# Fitting a helical minibinder to an SCP2 domain

An SCP2 domain-containing protein from Bacillales poses a problem of shape. Its binding site is lined with aliphatic and aromatic side chains, with only scattered polar groups to orient a partner, so a binder must cover greasy surface without crowding it. The starting design is a 64-residue minibinder with two helices.

Target sequence: MSTTKETFDQLNTALQADPRKVSGLVAVYQFNLEGEDGGTYQIILKPDSAYAQEGAVETANCTLTIAAEDFKEMIAGTLSGTTAFMSGKLKIDGDLSLALRLETVLHAYSQR

Starting binder: QSLSSSDIKKAAAAALLIAALIMLIRIIIDDDDEGDKKGKKEKIEDFLRESRNLLKAIEEEADN

Co-folded model of the target and the binder:
């Protein structure tokens, strides 16, 4: 299984290869990953660019705090976000209206 | 004072934000993997439908 750093490096490469897939979404999401394979990462979405990077270099609209192990399980699909949040494994702070914008982007993506 | 519908609505919105963000990450990373574009579209649409239904159900229960 990839490290969290490798996962965000892959995401950065894919986002820069085709930033139009997230067109229309302007937000900075910060991930505070705890534990052994932890770290701080950001997904930065701007009108004409999209990338991911290590560190807290931009002001985040939404910050997620979760153990790196649990984050990997969510990426793999073996831990649901609802279960993680309700069990106290996942903490979220920030602008929750961004959830609706993400759903709009996902819907547009599915229309391709 | 009790933990009421406002706290439940925030919890539901937070869970959906994370689920949507994780789905987006998975799609972006695996965009050209396996090439099953129709399957990815269906998973996204199912997720969006379930997310809206979950929010409605939570708001109805938090109406108390």
């Amino acid at each position: 299984m990839s490290t969290t750093k490798e996962t965000f490096d892959q995401l950065n490469t894919a986002l820069q290869a085709d930033p139009r897939k997230v067109s229309g979404l302007v937000a900075v999401y910060q991930f505070n990953l705890e534990g052994e394979d932890g770290g701080t990462y950001q997904i930065i979405l701007k009108p004409d660019s999209a990338y991911a990077q290590e560190g807290a270099v931009e002001t985040a609209n939404c910050t997620l705090t979760i153990a790196a192990e649990d984050f990997k399980e969510m990426i793999a699909g073996t831990l649901s976000g609802t279960t993680a949040f309700m069990s106290g494994k996942l903490k979220i702070d920030g602008d929750l209206s961004l959830a609706l914008r993400l759903e709009t982007v996902l819907h547009a993506y599915s229309q391709r | 004072q009790s933990l009421s519908s406002s706290d439940i609505k925030k919890a539901a919105a937070a869970a959906l934000l994370i689920a949507a963000l994780i789905m987006l990450i998975r799609i972006i990373i695996d965009d050209d993997d396996e090439g099953d574009k129709k399957g990815k579209k269906e998973k996204i649409e199912d997720f969006l439908r379930e997310s809206r239904n979950l929010l409605k159900a939570i708001e109805e229960e938090a109406d108390n």

All structures and binding changes here are a computational model's predictions, not observations. Each round mutates the parent sequence, meaning the best binder so far, and is judged against it.

## The first helix and its neighbours

Round 1 tests Ala11Phe + Ala20Phe + Asp31Glu + Leu48Arg. The alanines touch target Phe85 and Leu102, respectively. Binder Asp31 forms a salt bridge to target Lys21 and a hydrogen bond to Tyr109, while binder Leu48 lies against target Glu103, Leu106 and His107.

The set is predicted to reduce affinity and is dropped. The model cannot place the variant reliably, perhaps because phenylalanine rings overfill spaces that held methyl groups.

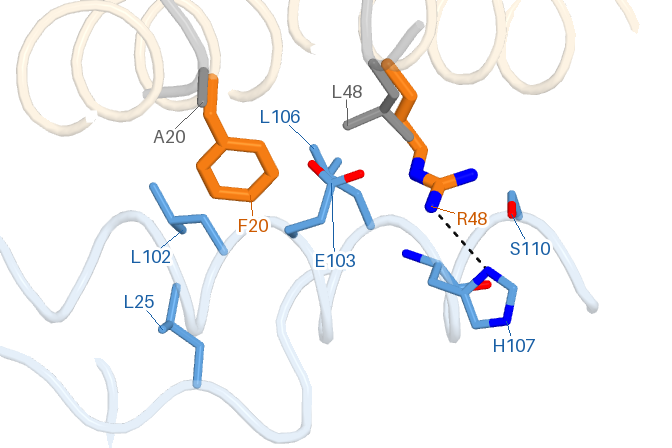
Leu48Arg and Ala20Phe are shown near target Leu102, Glu103, Leu106 and His107, with old side chains gray, new ones orange and target residues blue. Only one of the repeated predictions is pictured each time, with dashes for its possible hydrogen bonds; the discussion ignores those that don't recur across predictions.

Round 2 makes Leu16Pro + Leu21Met + Asp31Pro + Leu48Gln. Binder Leu16 grazes target Ala99, and binder Leu21 sits among target Tyr29, Phe31, Leu64 and Leu102; the other two contact the target as above.

The model expects binding to fall, so the parent sequence stays. No dependable arrangement emerges. Proline lacks the backbone NH that holds a helix together, making Leu16Pro one suspect.

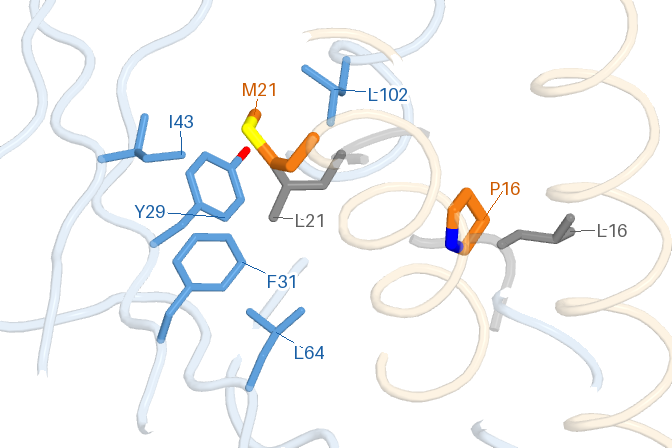
Leu21Met and Leu16Pro appear with target Tyr29, Phe31, Leu64 and Leu102.

Round 3 introduces Ile25Glu + Asp31Arg + Lys37Leu + Glu45Ile. Binder Ile25 meets target Leu11, Ile43 and Ile75, and binder Asp31 pairs with target Lys21. The other two skim the target's C-terminal end.

Predicted recognition of the target is poorer, and the variant is discarded. Its placement is uncertain, but burying a carboxylate and setting arginine beside lysine are both plausible costs.

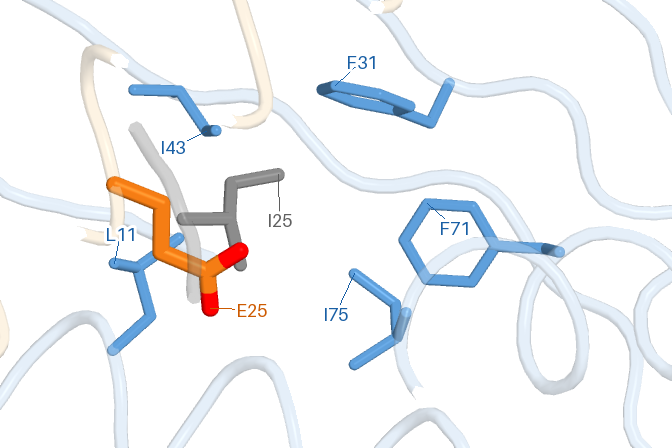
Ile25Glu, overlaid on the parent's pose, is shown among target Leu11, Phe31, Ile43 and Ile75.

Round 4 tries Ile27Tyr + Ser51His. The isoleucine rests on target Tyr109, and the serine just reaches target Glu103.

The prediction is affinity-neutral, and neither mutation is kept. Binder Tyr27 retains the same partner, while His51 has none. New contacts from binder Lys41 and Leu55 bring no apparent net benefit.

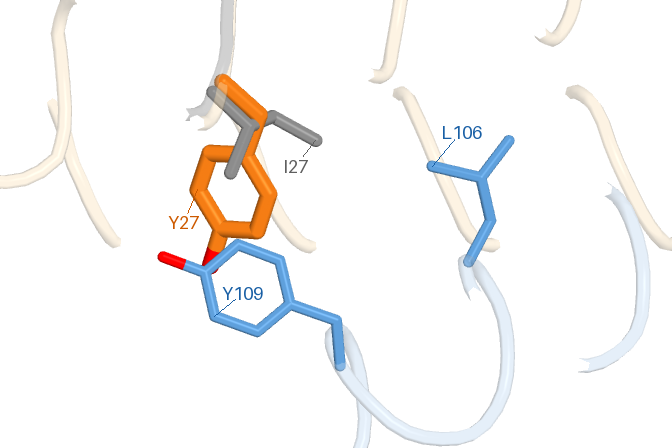
Ile27Tyr is shown beside target Leu106 and Tyr109.

Round 5 combines Ala14Tyr + Leu16Ile + Met23Leu + Ile29Leu. Binder Ala14 faces target Phe85, Ile92 and Leu96. The leucine brushes target Ala99, the methionine touches Leu106, and the isoleucine touches Leu11.

The model expects binding to rise, and this becomes the parent sequence. Binder Tyr14 keeps alanine's partners and adds a hydrogen bond to the backbone of target Gly94. Binder Leu29 also reaches target Gln10, and binder Ser51 bonds to target Glu103, though some nonpolar contacts lapse elsewhere. Tyrosine plausibly helps by offering both a greasy ring and a polar tip, but its contribution is not isolated.

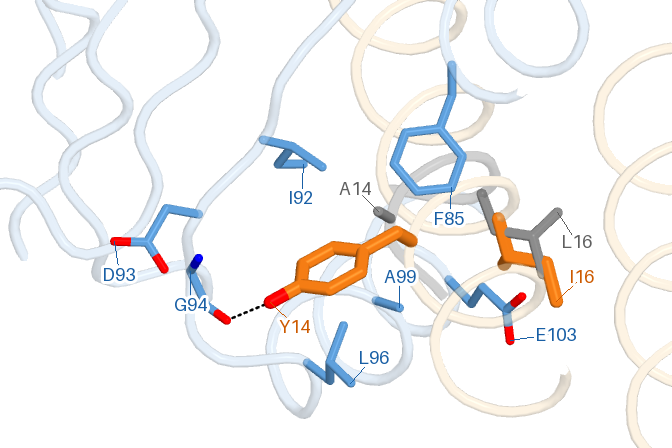
Ala14Tyr and Leu16Ile appear with target Phe85, Ile92, Gly94, Leu96 and Ala99.

## Around target Phe31 and Ile75

Round 6 makes Leu24Ile + Ile25Met. The leucine contacts target Val22 and Leu106, and the isoleucine nestles among target Leu11, Phe31, Ile43 and Ile75.

Modelled recognition is poorer, and the pair is dropped. The complex has no clear geometry. Since both replacements remain hydrophobic, side-chain shape probably matters here.

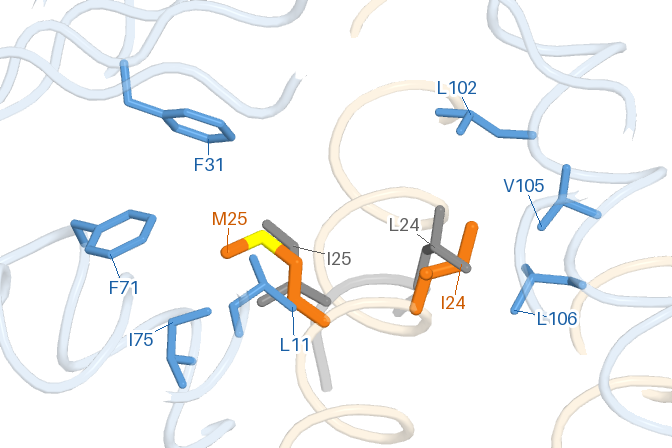
Ile25Met and Leu24Ile are shown with target Leu11, Phe31, Ile75 and Leu106.

Round 7 tests Asp7Glu + Arg26Lys + Asp36Ala + Glu50Ala. Only the arginine steadily engages the target, leaning on Ile75 and hydrogen bonding to its backbone.

These are computed to be affinity-neutral, so the parent sequence stands. Lysine keeps the contact without the bond, while the backbones of binder Ile27 and Asp30 gain bonds to target Lys21, possibly compensating.

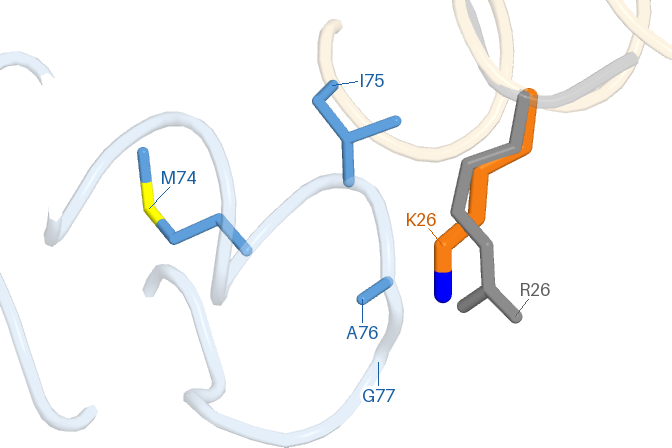
Arg26Lys is shown beside target Met74, Ile75, Ala76 and Gly77.

Round 8 introduces Ile25Pro + Ile44Glu + Phe47Leu. Binder Ile25 occupies its hydrophobic pocket, Ile44 covers target Leu106, Tyr109 and Ser110, and binder Phe47 also touches target Leu106.

The model expects binding to fall sharply, and the set is rejected. There is no trustworthy complex to inspect, but proline likely distorts the first helix while glutamate puts charge against a largely nonpolar patch.

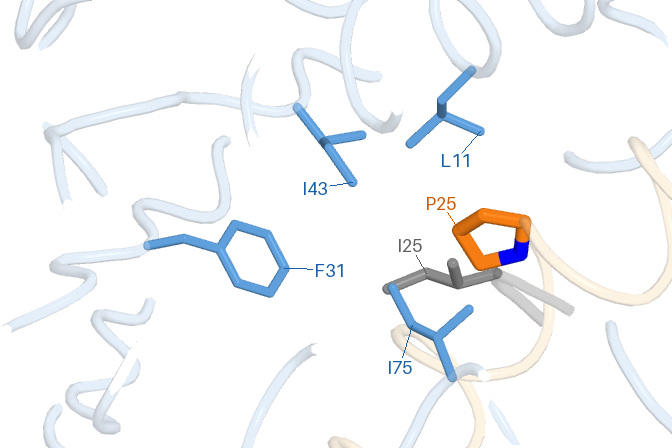
Ile25Pro appears among target Leu11, Phe31, Ile43 and Ile75.

## The flanks at target Phe85 and Tyr109

Round 9 combines Ala15Ile + Leu17Ile + Ala19Gly + Lys41Arg. Binder Ala15 touches target Thr82, while binder Ala19 has no regular partner. The leucine meets target Ile92, Leu98, Ala99 and Leu102, and the lysine meets Ser110.

Predicted recognition is better, and all four carry forward. Binder Ile15 adds target Phe85, binder Ile17 adds target Leu96, and the arginine hydrogen bonds to the backbone of target Ser110. Binder Ile16 also settles against target Ala99 and Glu103. Fuller coverage of nonpolar surface is a likely contributor.

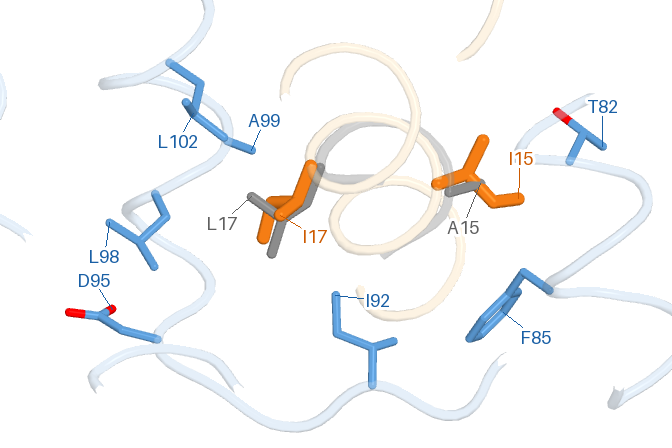
Leu17Ile and Ala15Ile are shown with target Thr82, Phe85, Ile92 and Leu98.

Round 10 tries Lys40Leu + Ile58Val. The lysine glances off target Tyr109, and the isoleucine has no lasting contact.

The pair is predicted to enhance affinity and joins the parent sequence. Neither new residue holds onto the target. Elsewhere, binder Ile25 gains target Phe71, binder Ile27 engages target Lys21, and binder Leu24 loses target Leu106, so the benefit may be indirect.

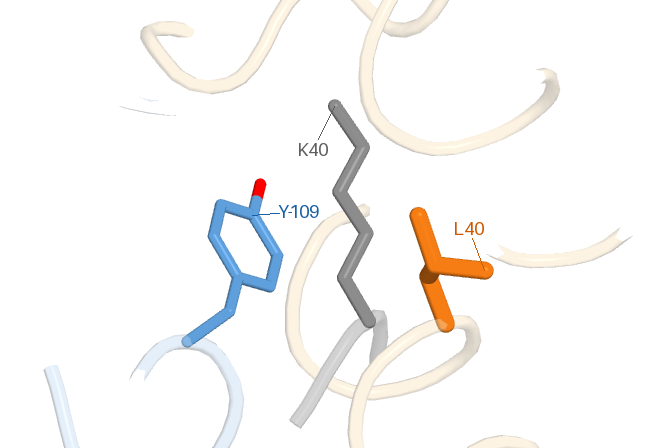
Lys40Leu is shown with target Tyr109.

Round 11 makes Asp30Val + Gly35Glu. The aspartate's backbone bonds to target Lys21, while the glycine has no stable partner.

The model expects binding to rise, and both are kept. Valine only brushes target Lys21 and Tyr109, glutamate stays unengaged, and binder Arg41 gains target Tyr109. These contacts explain little; replacing glycine may steady the second helix.

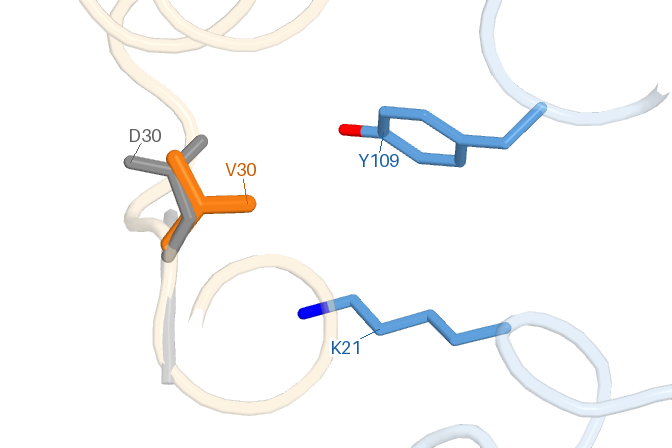
Asp30Val appears near target Lys21 and Tyr109.

Round 12 tests Ala11Glu + Ala13Val + Ile16Ala + Leu48Asn. The alanines touch target Phe85 and Leu96, respectively. The isoleucine covers target Ala99 and Glu103, and the leucine covers Glu103, Leu106 and His107.

Computed recognition is far poorer, and the parent sequence stays. Binder Glu11 and Val13 keep their partners, but Ala16 loses contact and Asn48 retains very little. Target Glu103 trades its hydrogen bond with binder Ser51 for a salt bridge with Arg52. That probably cannot repay the loss of two large hydrophobic side chains.

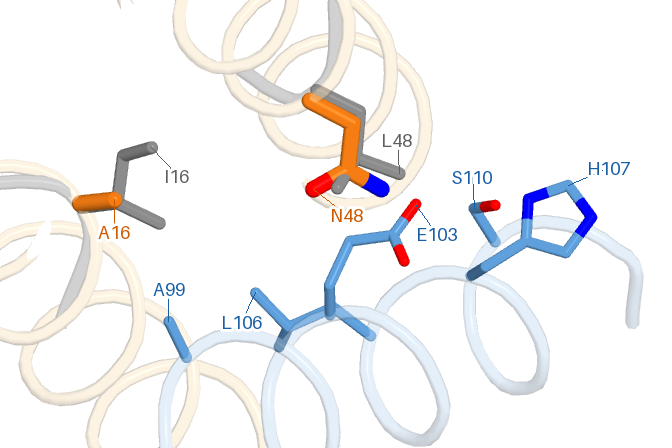
Leu48Asn and Ile16Ala are shown with target Ala99, Glu103, Leu106 and His107.

## Buried and exposed faces of the helices

Round 13 introduces Arg26Lys + Lys37Glu + Glu50Ala + Leu55Thr. The arginine now only grazes target Ile75, the lysine grazes Tyr109, and the others have no consistent partner.

The prediction is affinity-neutral, and the set is not adopted. Binder Lys26 touches target Ile75 and bonds to its backbone. Together with round 7, this suggests that the bond matters little.

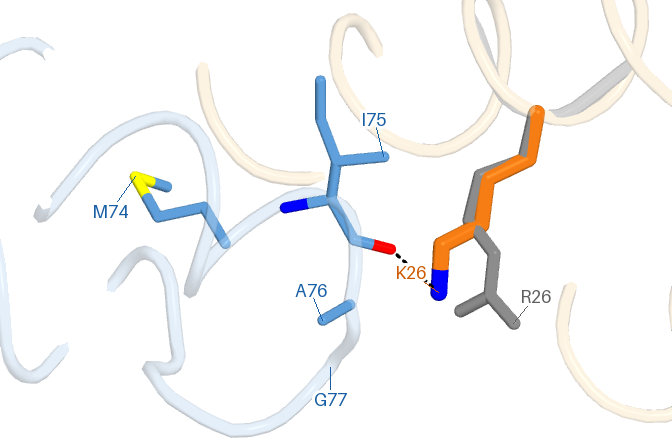
Arg26Lys appears alongside target Met74, Ile75 and Gly77.

Round 14 tries Leu21Trp + Ile25Phe. The leucine sits against target Tyr29, Phe31 and Leu64, and the isoleucine against Leu11, Phe31, Ile43, Phe71 and Ile75.

The model expects binding to fall steeply, and both are dropped. Phenylalanine keeps the same neighbours, and tryptophan exchanges target Leu64 for Ile43. However, binder Ile17 and Ile22 lose target Leu96 and Ile75, respectively. The larger rings may wedge the helix out of its seat.

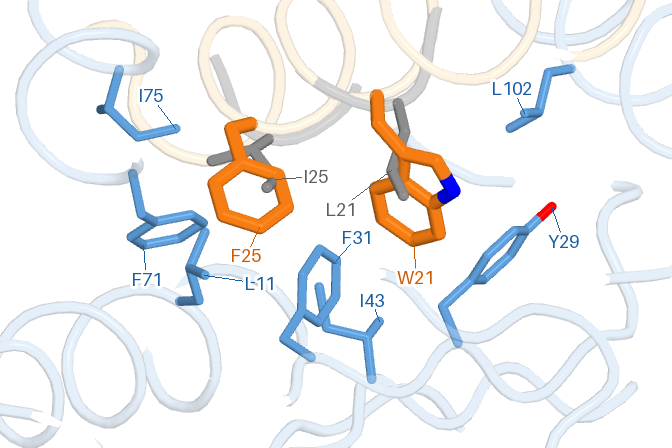
Ile25Phe and Leu21Trp are shown among target Tyr29, Phe31, Ile43, Phe71 and Ile75.

Round 15 makes Leu29Ile + Arg41Lys + Ile44Val. The leucine touches target Gln10 and Leu11. The other two share target Tyr109 and Ser110, with the isoleucine also reaching Leu106.

Predicted recognition is poorer, so the parent sequence remains. Binder Ile29 keeps its contacts and Lys41 adds a bond to the backbone of target Arg112, but binder Val44 loses target Ser110. Valine's shorter reach or the loss of arginine could be responsible.

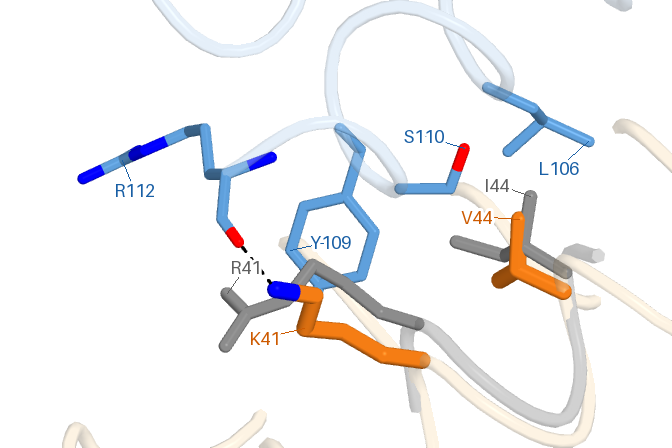
Arg41Lys and Ile44Val appear with target Leu106, Tyr109, Ser110 and Arg112.

Round 16 combines Ile8Ala + Glu61Tyr + Asn64Gln, at positions without persistent target contact.

The set is predicted to enhance affinity and is kept. The replacements also make no firm contact, so the interface offers no direct explanation.

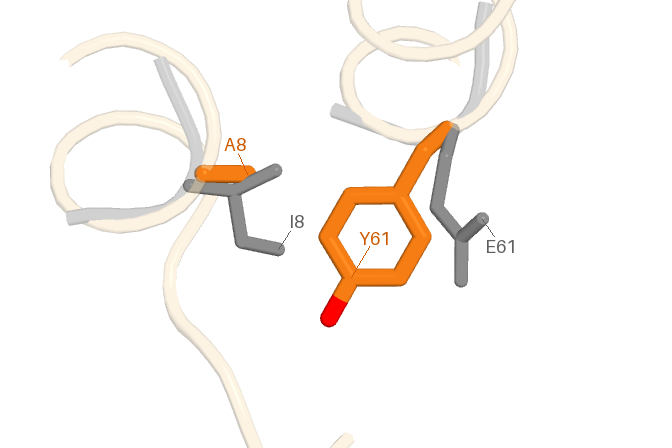
Ile8Ala and Glu61Tyr are shown with no target residue close enough to draw.

## The interface as a whole

The round 16 variant is the best overall, with predicted binding far better than that of the starting design.

Final binder: QSLSSSDAKKAAAYIIIIGALILLIRIILVDDDEEDKKGLREKIEDFLRESRNLLKAVEEYADQ

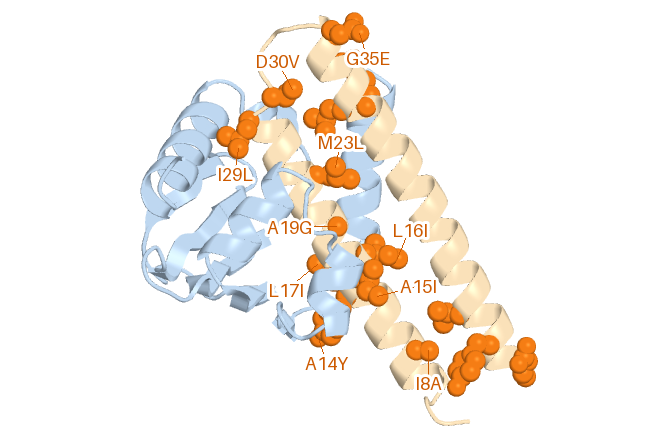
The final complex shows the target in pale blue and the binder in pale orange, with side chains changed from the start as orange spheres.

The predictions favor an unbroken first helix with medium-sized aliphatic side chains. Binder Ile17, Ile18, Leu21, Ile22, Leu24, Ile25 and Ile28 form the hydrophobic heart of the interface. Near target Phe85 there appears to be room for more than alanine, filled by binder Tyr14 and Ile15, while binder Ile16 covers target Ala99 and Glu103.

On the second helix, they favor hydrophobic Ile44, Phe47 and Leu48 around target Leu106, flanked by binder Arg41 and Ser51 as hydrogen-bond partners. The binder's backbone near the loop engages target Lys21.

They disfavor proline in the first helix, large rings at binder positions 20, 21 and 25, charge or methionine at 25, and smaller or polar residues at 16, 44 and 48. Because mutations came in groups, each preference is an inference, but together they suggest that this site rewards a close hydrophobic fit more than sheer bulk.